Biochemist: A glutamate sits in a loop of our target, a STAS/SEC14 domain-containing protein from Pseudoalteromonas, and a 93-residue minibinder faces it with an arginine.

The target is: MKSIAANRHGKCEINLIDERIISAAFIGSFNETAVLNYANEIKRLVNSFQNQPFAMLINNLEIEGGTPDAYQALDKYNEWLNQQAIIAKAFIIDNNVTKQILLARTPALKQQNIAFFETLDEAESWLKAQLAKC

The starting binder is: MTDDEIGEYFATAILVNGNPEAIKKLIESDKAIKIFLEYLQKNKQPMRNLFSYFKFLLGIDDDDIDMFYDAKKFKKVLKKVYKELLIEEALKQ

This is the structural model for those sequences.
């Protein structure tokens, strides 16, 4: 399943891998509306899991950042996500400034089991190991 | 510090901390501006993020990224951003 949440300056491609991993690829730049659309799509998917454990894979290799209010909305979404059955979240990021912005602007991530990788293969391997512990 | 480390310092100080003193240091040194612009030209993700942040602070929505390839234009933008950040600090008091 593939879903696209888009705005003027970028897009987010959302997929479901093996029924238990929500994959999202952020491409380009984001405003608040784009983040709210992304959050609504994730909420629909998570609700369809009926409280079953799931994981997320976030590809940030093509992200070009967001406005301050976009990051504020993203943090609020992550506060909601902290109340869901998310067991692990992998970020694919190869730029230190991008990682620092994410961590500083979305403090709600601190409650999640997160890890950072530079490649898709490393991220998927880690997520599969996390899911196997369930 | 290497030029890349200097560039990363300025990107972090501005994008993560909203630090007006980092902007001031850039305005006051053409050498620092050159180092920072070379860093941004090599690191497209920080460059685009900085562009989005500046547009948000200045209330503009054009897509002209030429400021990152023109030191005089970039300095003019930094001066506007610096003024805007000082106004924001004053309003918090």
């Amino acid at each position: 399943m593939k879903s696209i949440a888009a705005n003027r300056h970028g897009k987010c491609e959302i997929n479901l891998i093996d029924e238990r991993i929500i994959s999202a690829a952020f491409i380009g730049s984001f405003n608040e509306t784009a983040v709210l659309n992304y959050a609504n799509e994730i909420k629909r998917l998570v609700n369809s899991f009926q409280n079953q454990p799931f994981a997320m894979l976030i590809n940030n290799l093509e992200i070009e950042g967001g406005t301050p209010d976009a990051y504020q909305a993203l943090d609020k979404y992550n506060e909601w996500l902290n109340q869901q059955a998310i067991i692990a979240k992998a970020f694919i990021i190869d730029n230190n400034v991008t990682k620092q912005i994410l961590l500083a602007r979305t403090p709600a991530l601190k409650q999640q089991n997160i890890a950072f990788f530079e490649t898709l293969d490393e991220a998927e391997s880690w997520l599969k190991a996390q899911l196997a512990k369930c | 510090m290497t030029d890349d480390e200097i560039g990363e310092y300025f990107a972090t100080a501005i994008l993560v901390n909203g630090n007006p003193e980092a902007i001031k240091k850039l305005i006051e040194s053409d050498k620092a501006i050159k180092i920072f612009l070379e860093y941004l030209q090599k690191n497209k993700q920080p460059m685009r993020n900085l562009f989005s942040y500046f547009k948000f602070l200045l209330g503009i929505d054009d897509d002209d990224i030429d400021m990152f390839y023109d030191a005089k234009k970039f300095k003019k933008v930094l001066k506007k951003v610096y003024k805007e950040l000082l106004i924001e600090e004053a309003l918090k008091q």

How do they meet?

Structural biologist: Every structure and outcome here is computed, and none comes from measurement. That glutamate is the target's Glu64. Binder helix 4 runs along its loop, offering Arg48 for a salt bridge, and extends to target Pro68. Binder helix 1 lies against the target helix carrying Asn96, Val97, Gln100, Ile101 and Arg105. Each variant is built on and compared with the reference, meaning the best design so far.

Biochemist: Take T12H, in helix 1. Binder Thr12 only grazes target Val97 and Gln100.

Structural biologist: Computed binding is about level, so the start remains the reference. His12 rests on target Gln100, and polar contacts appear elsewhere, without any net benefit.

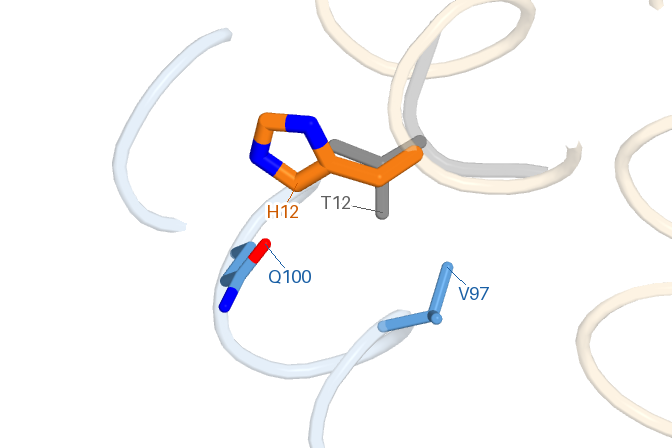
T12H with target Val97 and Gln100, showing the old side chain in gray, the new in orange and target residues in blue. These views use one predicted model apiece and draw its polar contacts as dashes; the text goes by what most predictions agree on, which may be fewer bonds.

Biochemist: What about S52N, in helix 4? Binder Ser52 just brushes target Ser29.

Structural biologist: The modelled interaction gets much stronger, and this variant becomes the reference. Asn52 hydrogen-bonds to the backbone of target Glu64, while binder Gln45 gains a hydrogen bond to target Asn95. The longer amide probably spans a gap that serine cannot.

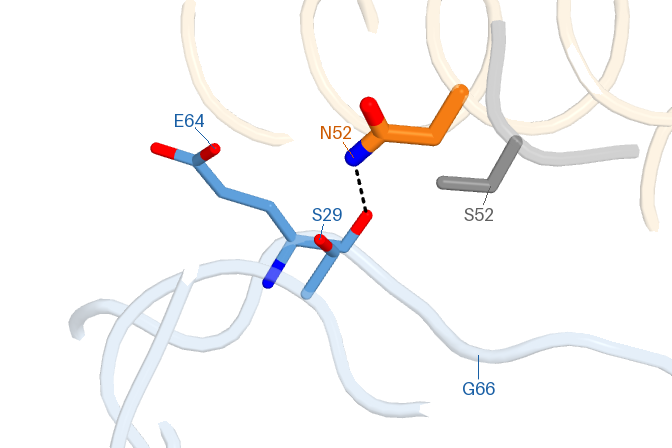
S52N with target Ser29, Glu64 and Gly66.

Biochemist: In the same helix, Gln45 hydrogen-bonds to target Asn95 and the backbone of Asn60 and Ile63, and also leans on Ile63. What does Q45K do?

Structural biologist: Computed binding goes down sharply, and the binder can no longer be placed with confidence. Glutamine's neutral amide both donates and accepts hydrogen bonds. Lysine only donates and brings a charge, which likely suits this spot poorly. Gln45 stays.

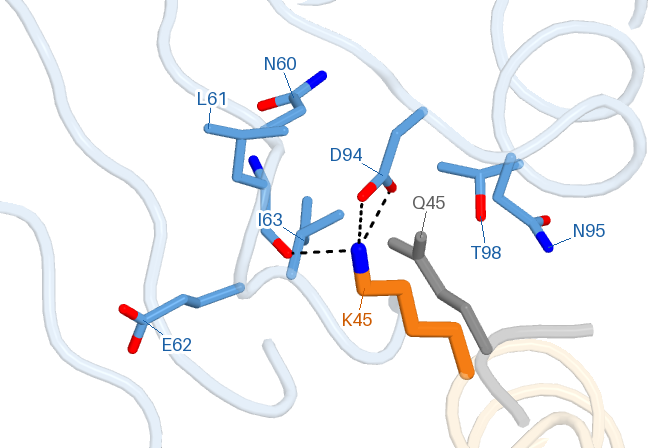
Q45K with target Asn60, Leu61, Glu62, Ile63, Asp94, Asn95 and Thr98.

Biochemist: And E8Q? Binder Glu8, in helix 1, lies against target Asn96.

Structural biologist: That swap makes the modelled interaction far weaker and is dropped. No reliable pose emerges. Since the side chains are similar in size, the negative charge may matter, perhaps as a better hydrogen-bond acceptor for the target's asparagine.

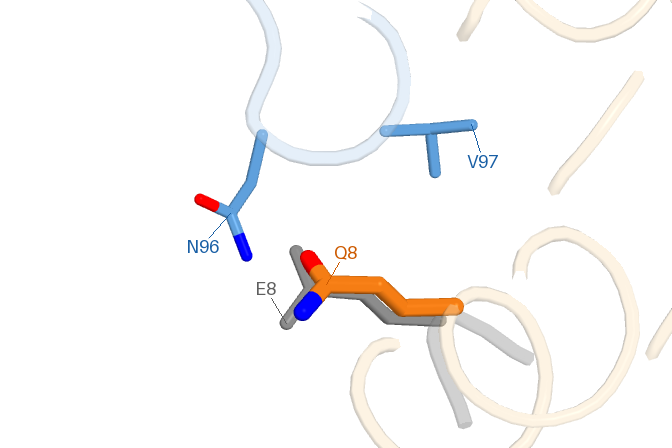
E8Q with target Asn96 and Val97.

Biochemist: D63L changes a binder loop aspartate that hardly reaches target His9. What follows?

Structural biologist: Little change in computed binding, and the reference stands. Leu63 finds no lasting partner on the target, so this position seems peripheral.

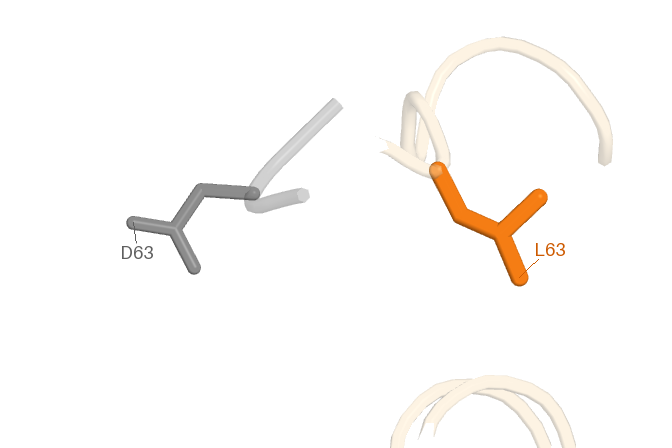
D63L, with the old binder laid onto the new pose and no target residue near enough to draw.

Biochemist: How about E88Q, in helix 6? Binder Glu88 has no consistent contact with the target.

Structural biologist: The modelled interaction holds steady, and the swap is not kept. Gln88 has no such contact either. Binder Phe56 loses its contact with target Thr67, at no evident cost.

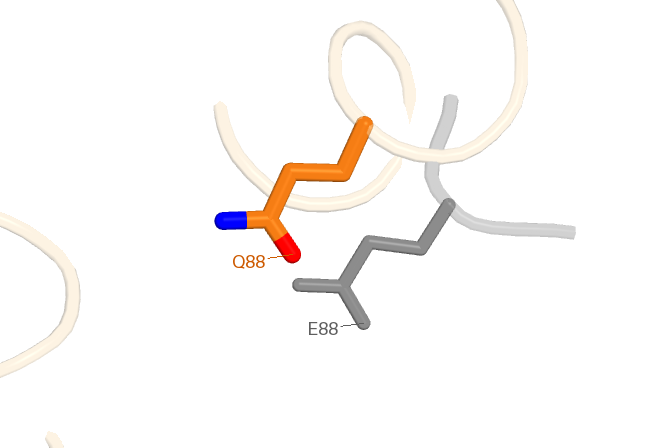
E88Q, with no target residue near enough to draw.

Biochemist: Q45E puts an acid in place of the amide that bonds to target Asn60, Ile63 and Asn95. How does it fare?

Structural biologist: Computed binding goes down, so glutamine remains. The binder shifts, with Glu45 lying against target Ile63, Glu64, Gly65 and Thr98 and hydrogen-bonding to Tyr71. A carboxylate cannot donate hydrogen bonds to backbone carbonyls, and the new contacts apparently fail to compensate.

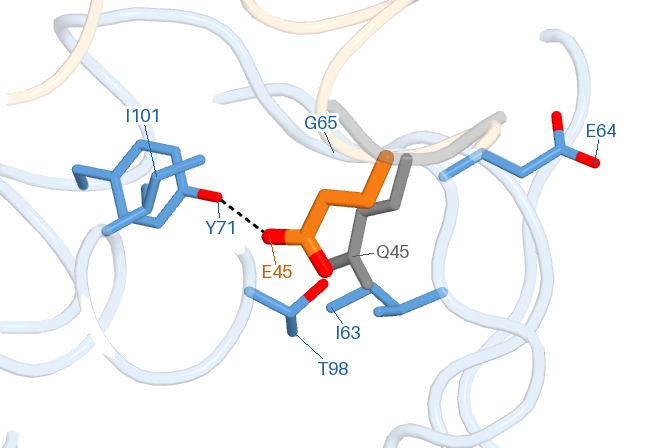
Q45E, with the old binder laid onto the new pose, beside target Ile63, Glu64, Gly65, Tyr71, Thr98 and Ile101.

Biochemist: What of T12K? In the reference, binder Thr12 only skims target Val97.

Structural biologist: The modelled interaction gets much weaker, with no trustworthy pose, and threonine stays. Histidine is tolerated here, so losing threonine is unlikely to be the cause. Lysine's long, charged side chain may be hard to accommodate beside the target's nonpolar Val97.

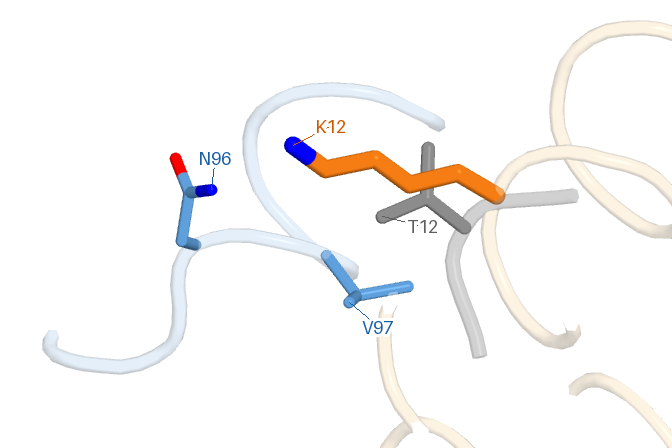
T12K with target Asn96 and Val97.

Biochemist: Further along helix 1, Val16 sits against target Gln100 and Ile101. What happens with V16W?

Structural biologist: Computed binding goes down a long way, and valine is retained. Trp16 rests on target Ala104 instead, with a backbone hydrogen bond to Arg105, while binder Glu8 loses its packing against target Asn96. The indole is probably too bulky for valine's place.

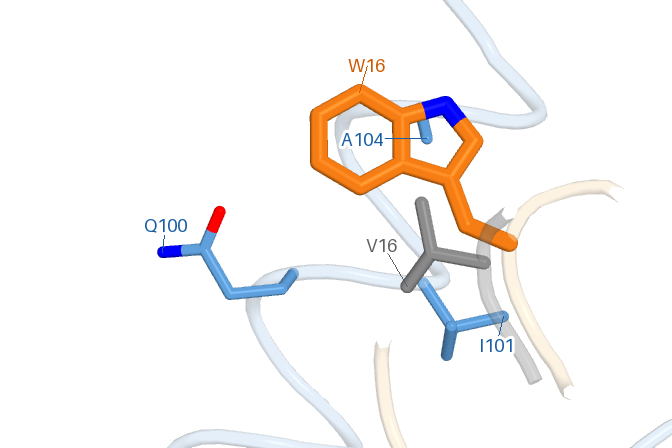
V16W with target Gln100, Ile101 and Ala104.

Biochemist: And R48K, where the binder's arginine lies against target Glu64?

Structural biologist: The modelled interaction is about as strong as before, so the reference keeps arginine. Lys48 lies against the same glutamate and forms a salt bridge with it. Either long, positive side chain seems to serve.

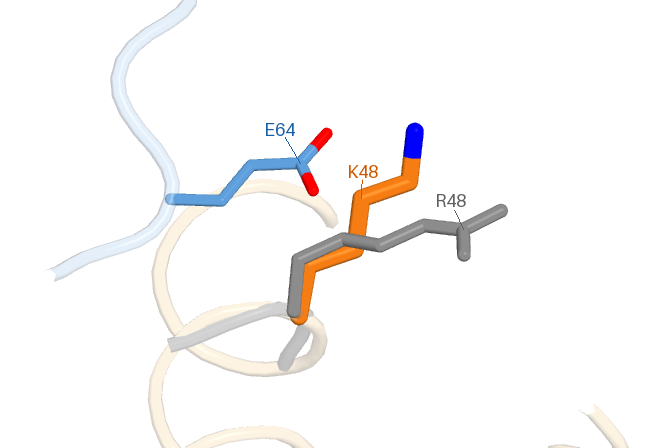
R48K with target Glu64.

Biochemist: Next door, binder Asn49 also touches target Glu64. What does N49D give?

Structural biologist: A much weaker modelled interaction, and the swap is discarded. Asp49 contacts target Gly65 and Ile101 and hydrogen-bonds to Tyr71 and the Gly66 backbone. But the pose moves, and binder Gln45 loses its bonds to the backbone of target Asn60 and Ile63. Repulsion from the target's Glu64 may drive that shift.

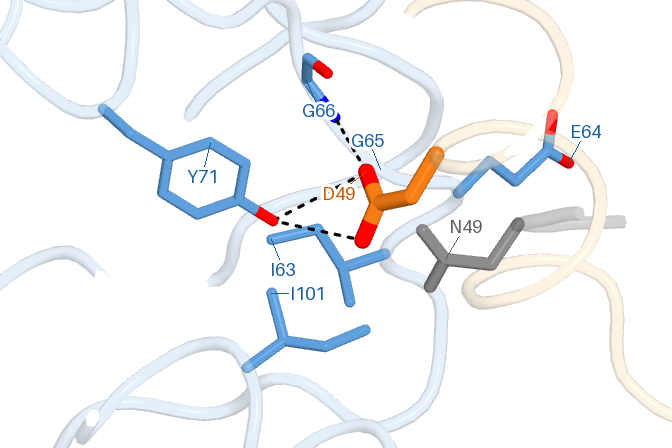
N49D with target Ile63, Glu64, Gly65, Gly66, Tyr71 and Ile101.

Biochemist: Binder Phe56, also in helix 4, covers target Thr67 and Pro68. How does F56V compare?

Structural biologist: Computed binding goes down steeply, so phenylalanine stays. Val56 touches target Thr67 but not Pro68, and binder Gln45 rearranges its hydrogen bonds. Valine is probably too short to reach the proline ring.

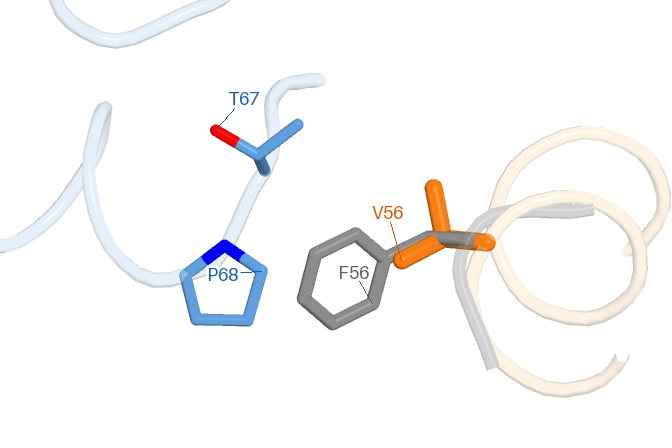
F56V with target Thr67 and Pro68.

Biochemist: What about P46V? Binder Pro46, in helix 4, rests on target Asn95 and Val97.

Structural biologist: Computed binding goes up greatly, giving a new reference that carries both S52N and P46V. Val46 keeps only the contact with target Val97, so the contacts don't explain the gain. Replacing proline restores a backbone NH and may let the helix settle more favorably.

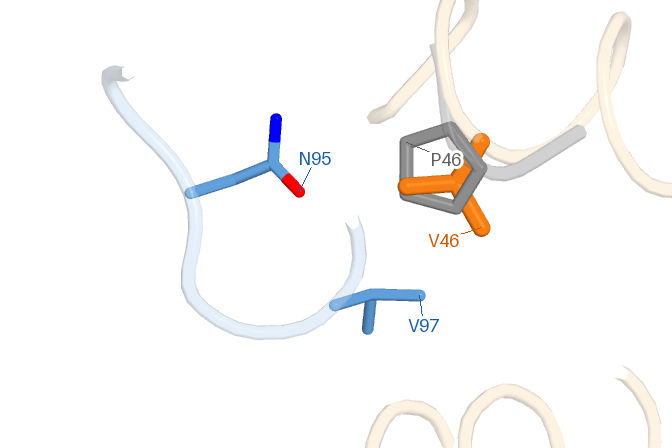
P46V with target Asn95 and Val97.

Biochemist: F56Y adds a hydroxyl to the ring lying over target Thr67 and Pro68. What is the effect?

Structural biologist: The modelled interaction is essentially unchanged, and the reference stands. Tyr56 stays on target Pro68 and gives up Thr67, suggesting that the proline is the more important partner.

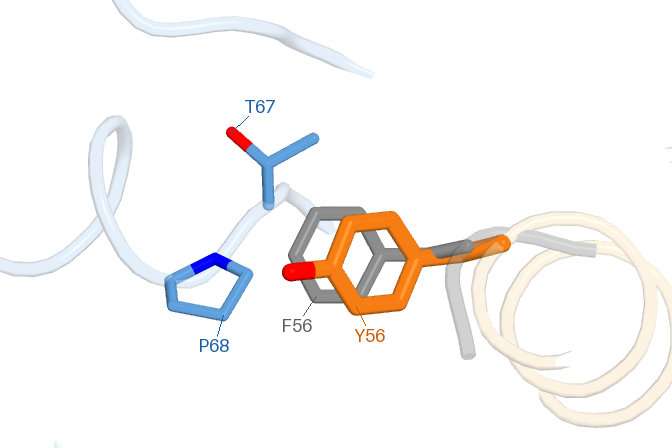
F56Y with target Thr67 and Pro68.

Biochemist: And F56L, replacing that ring over the same two target residues with an aliphatic side chain?

Structural biologist: Computed binding is again comparable, and phenylalanine remains. Leu56 also rests on target Pro68. Aromaticity thus looks dispensable: the tolerated side chains all reach the proline, whereas valine does not.

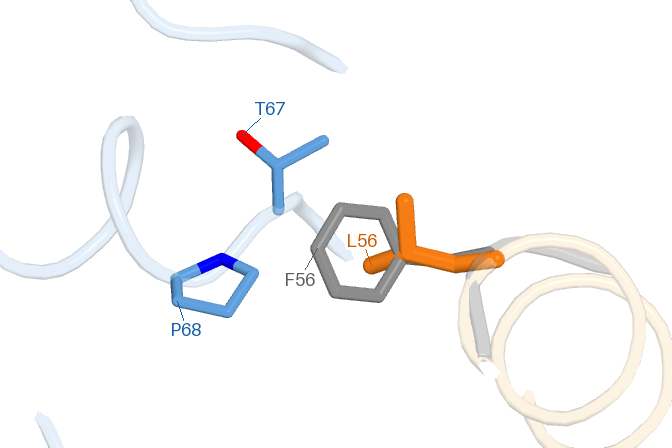
F56L with target Thr67 and Pro68.

Biochemist: N49S shortens the binder asparagine that lies against target Glu64. How does that come out?

Structural biologist: The modelled interaction gets weaker, so the swap is left behind. Ser49 makes only glancing contact with target Ile63, Glu64 and Gly65, and binder Val16 loses its backbone hydrogen bond to target Arg105. Serine likely leaves the space underfilled.

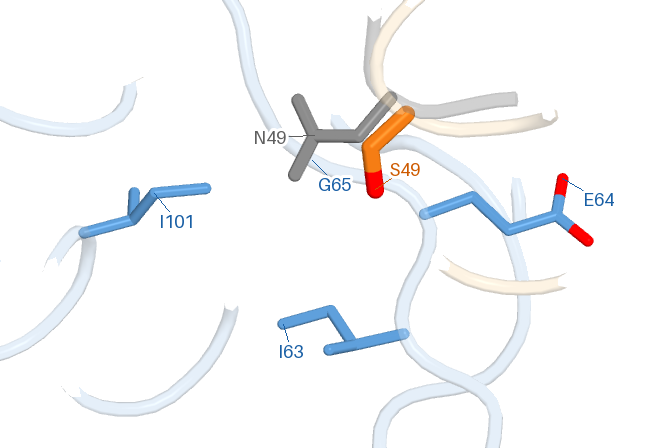
N49S with target Ile63, Glu64, Gly65 and Ile101.

Biochemist: Q45W puts an indole where glutamine bonds to target Asn60, Ile63 and Asn95. What then?

Structural biologist: Computed binding goes down heavily, with no dependable pose, and Gln45 is kept. Tryptophan is probably too large, and like lysine and glutamate it cannot reproduce the amide's pairing of donor and acceptor.

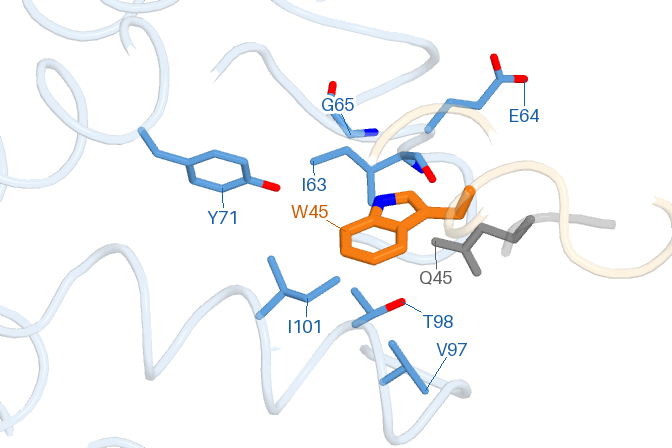
Q45W with target Ile63, Glu64, Gly65, Tyr71, Val97, Thr98 and Ile101.

Biochemist: N49I puts a branched hydrocarbon where the binder's asparagine touches target Glu64. How does it fare?

Structural biologist: The modelled interaction gets stronger, and this becomes the reference. Ile49 keeps the contact with target Glu64 and adds Gly65 and Ile101. It plausibly fills the space between the target's loop and helix, with more bulk than serine and without aspartate's charge.

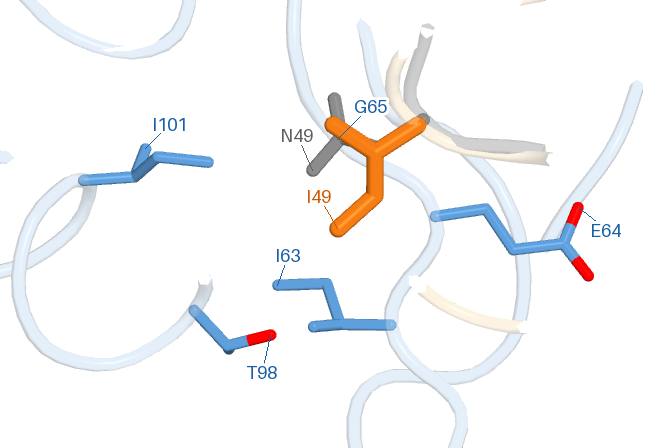
N49I with target Ile63, Glu64, Gly65, Thr98 and Ile101.

Biochemist: Which design is best overall?

Structural biologist: The one combining S52N, P46V and N49I. Its computed binding is far above the start's, and its interface is predicted with confidence.

Its sequence is: MTDDEIGEYFATAILVNGNPEAIKKLIESDKAIKIFLEYLQKNKQVMRILFNYFKFLLGIDDDDIDMFYDAKKFKKVLKKVYKELLIEEALKQ

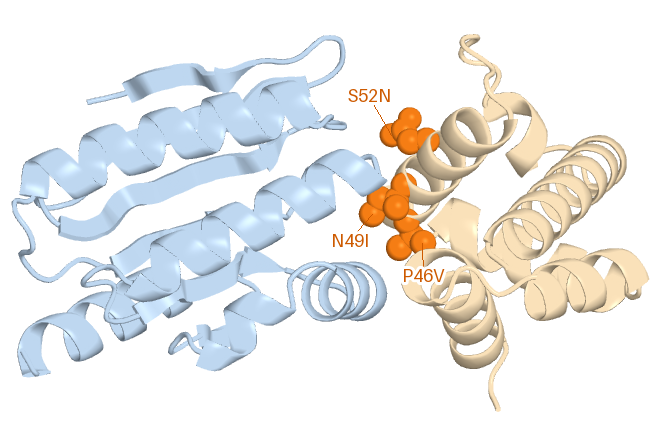
The whole final complex, with the target in pale blue, the binder in pale orange and side chains that differ from the start as orange spheres.

Biochemist: So what does this target want from a binder?

Structural biologist: Along binder helix 4, the predictions favor neutral amides that hydrogen-bond to the target's loop backbone: Gln45 to Asn60 and Ile63, and Asn52 to Glu64. Around them they favor nonpolar packing, with Val46 on target Val97, Ile49 reaching target Ile101, and phenylalanine, tyrosine or leucine at 56 covering target Pro68. Either arginine or lysine at 48 can pair with the target's Glu64.

On binder helix 1, they favor Glu8 beside target Asn96 and a compact Val16 against target Gln100 and Ile101. Binder Ala11 and Leu15 also touch that target helix, and binder Asp61 forms a salt bridge with target Arg8, though no variant tests those three.

The binder changes to avoid, as predicted, are lysine at 12, neutralizing Glu8, a bulky ring at 16, charge or bulk at 45, an acidic or very small residue at 49, and a side chain at 56 too short to reach the target's proline.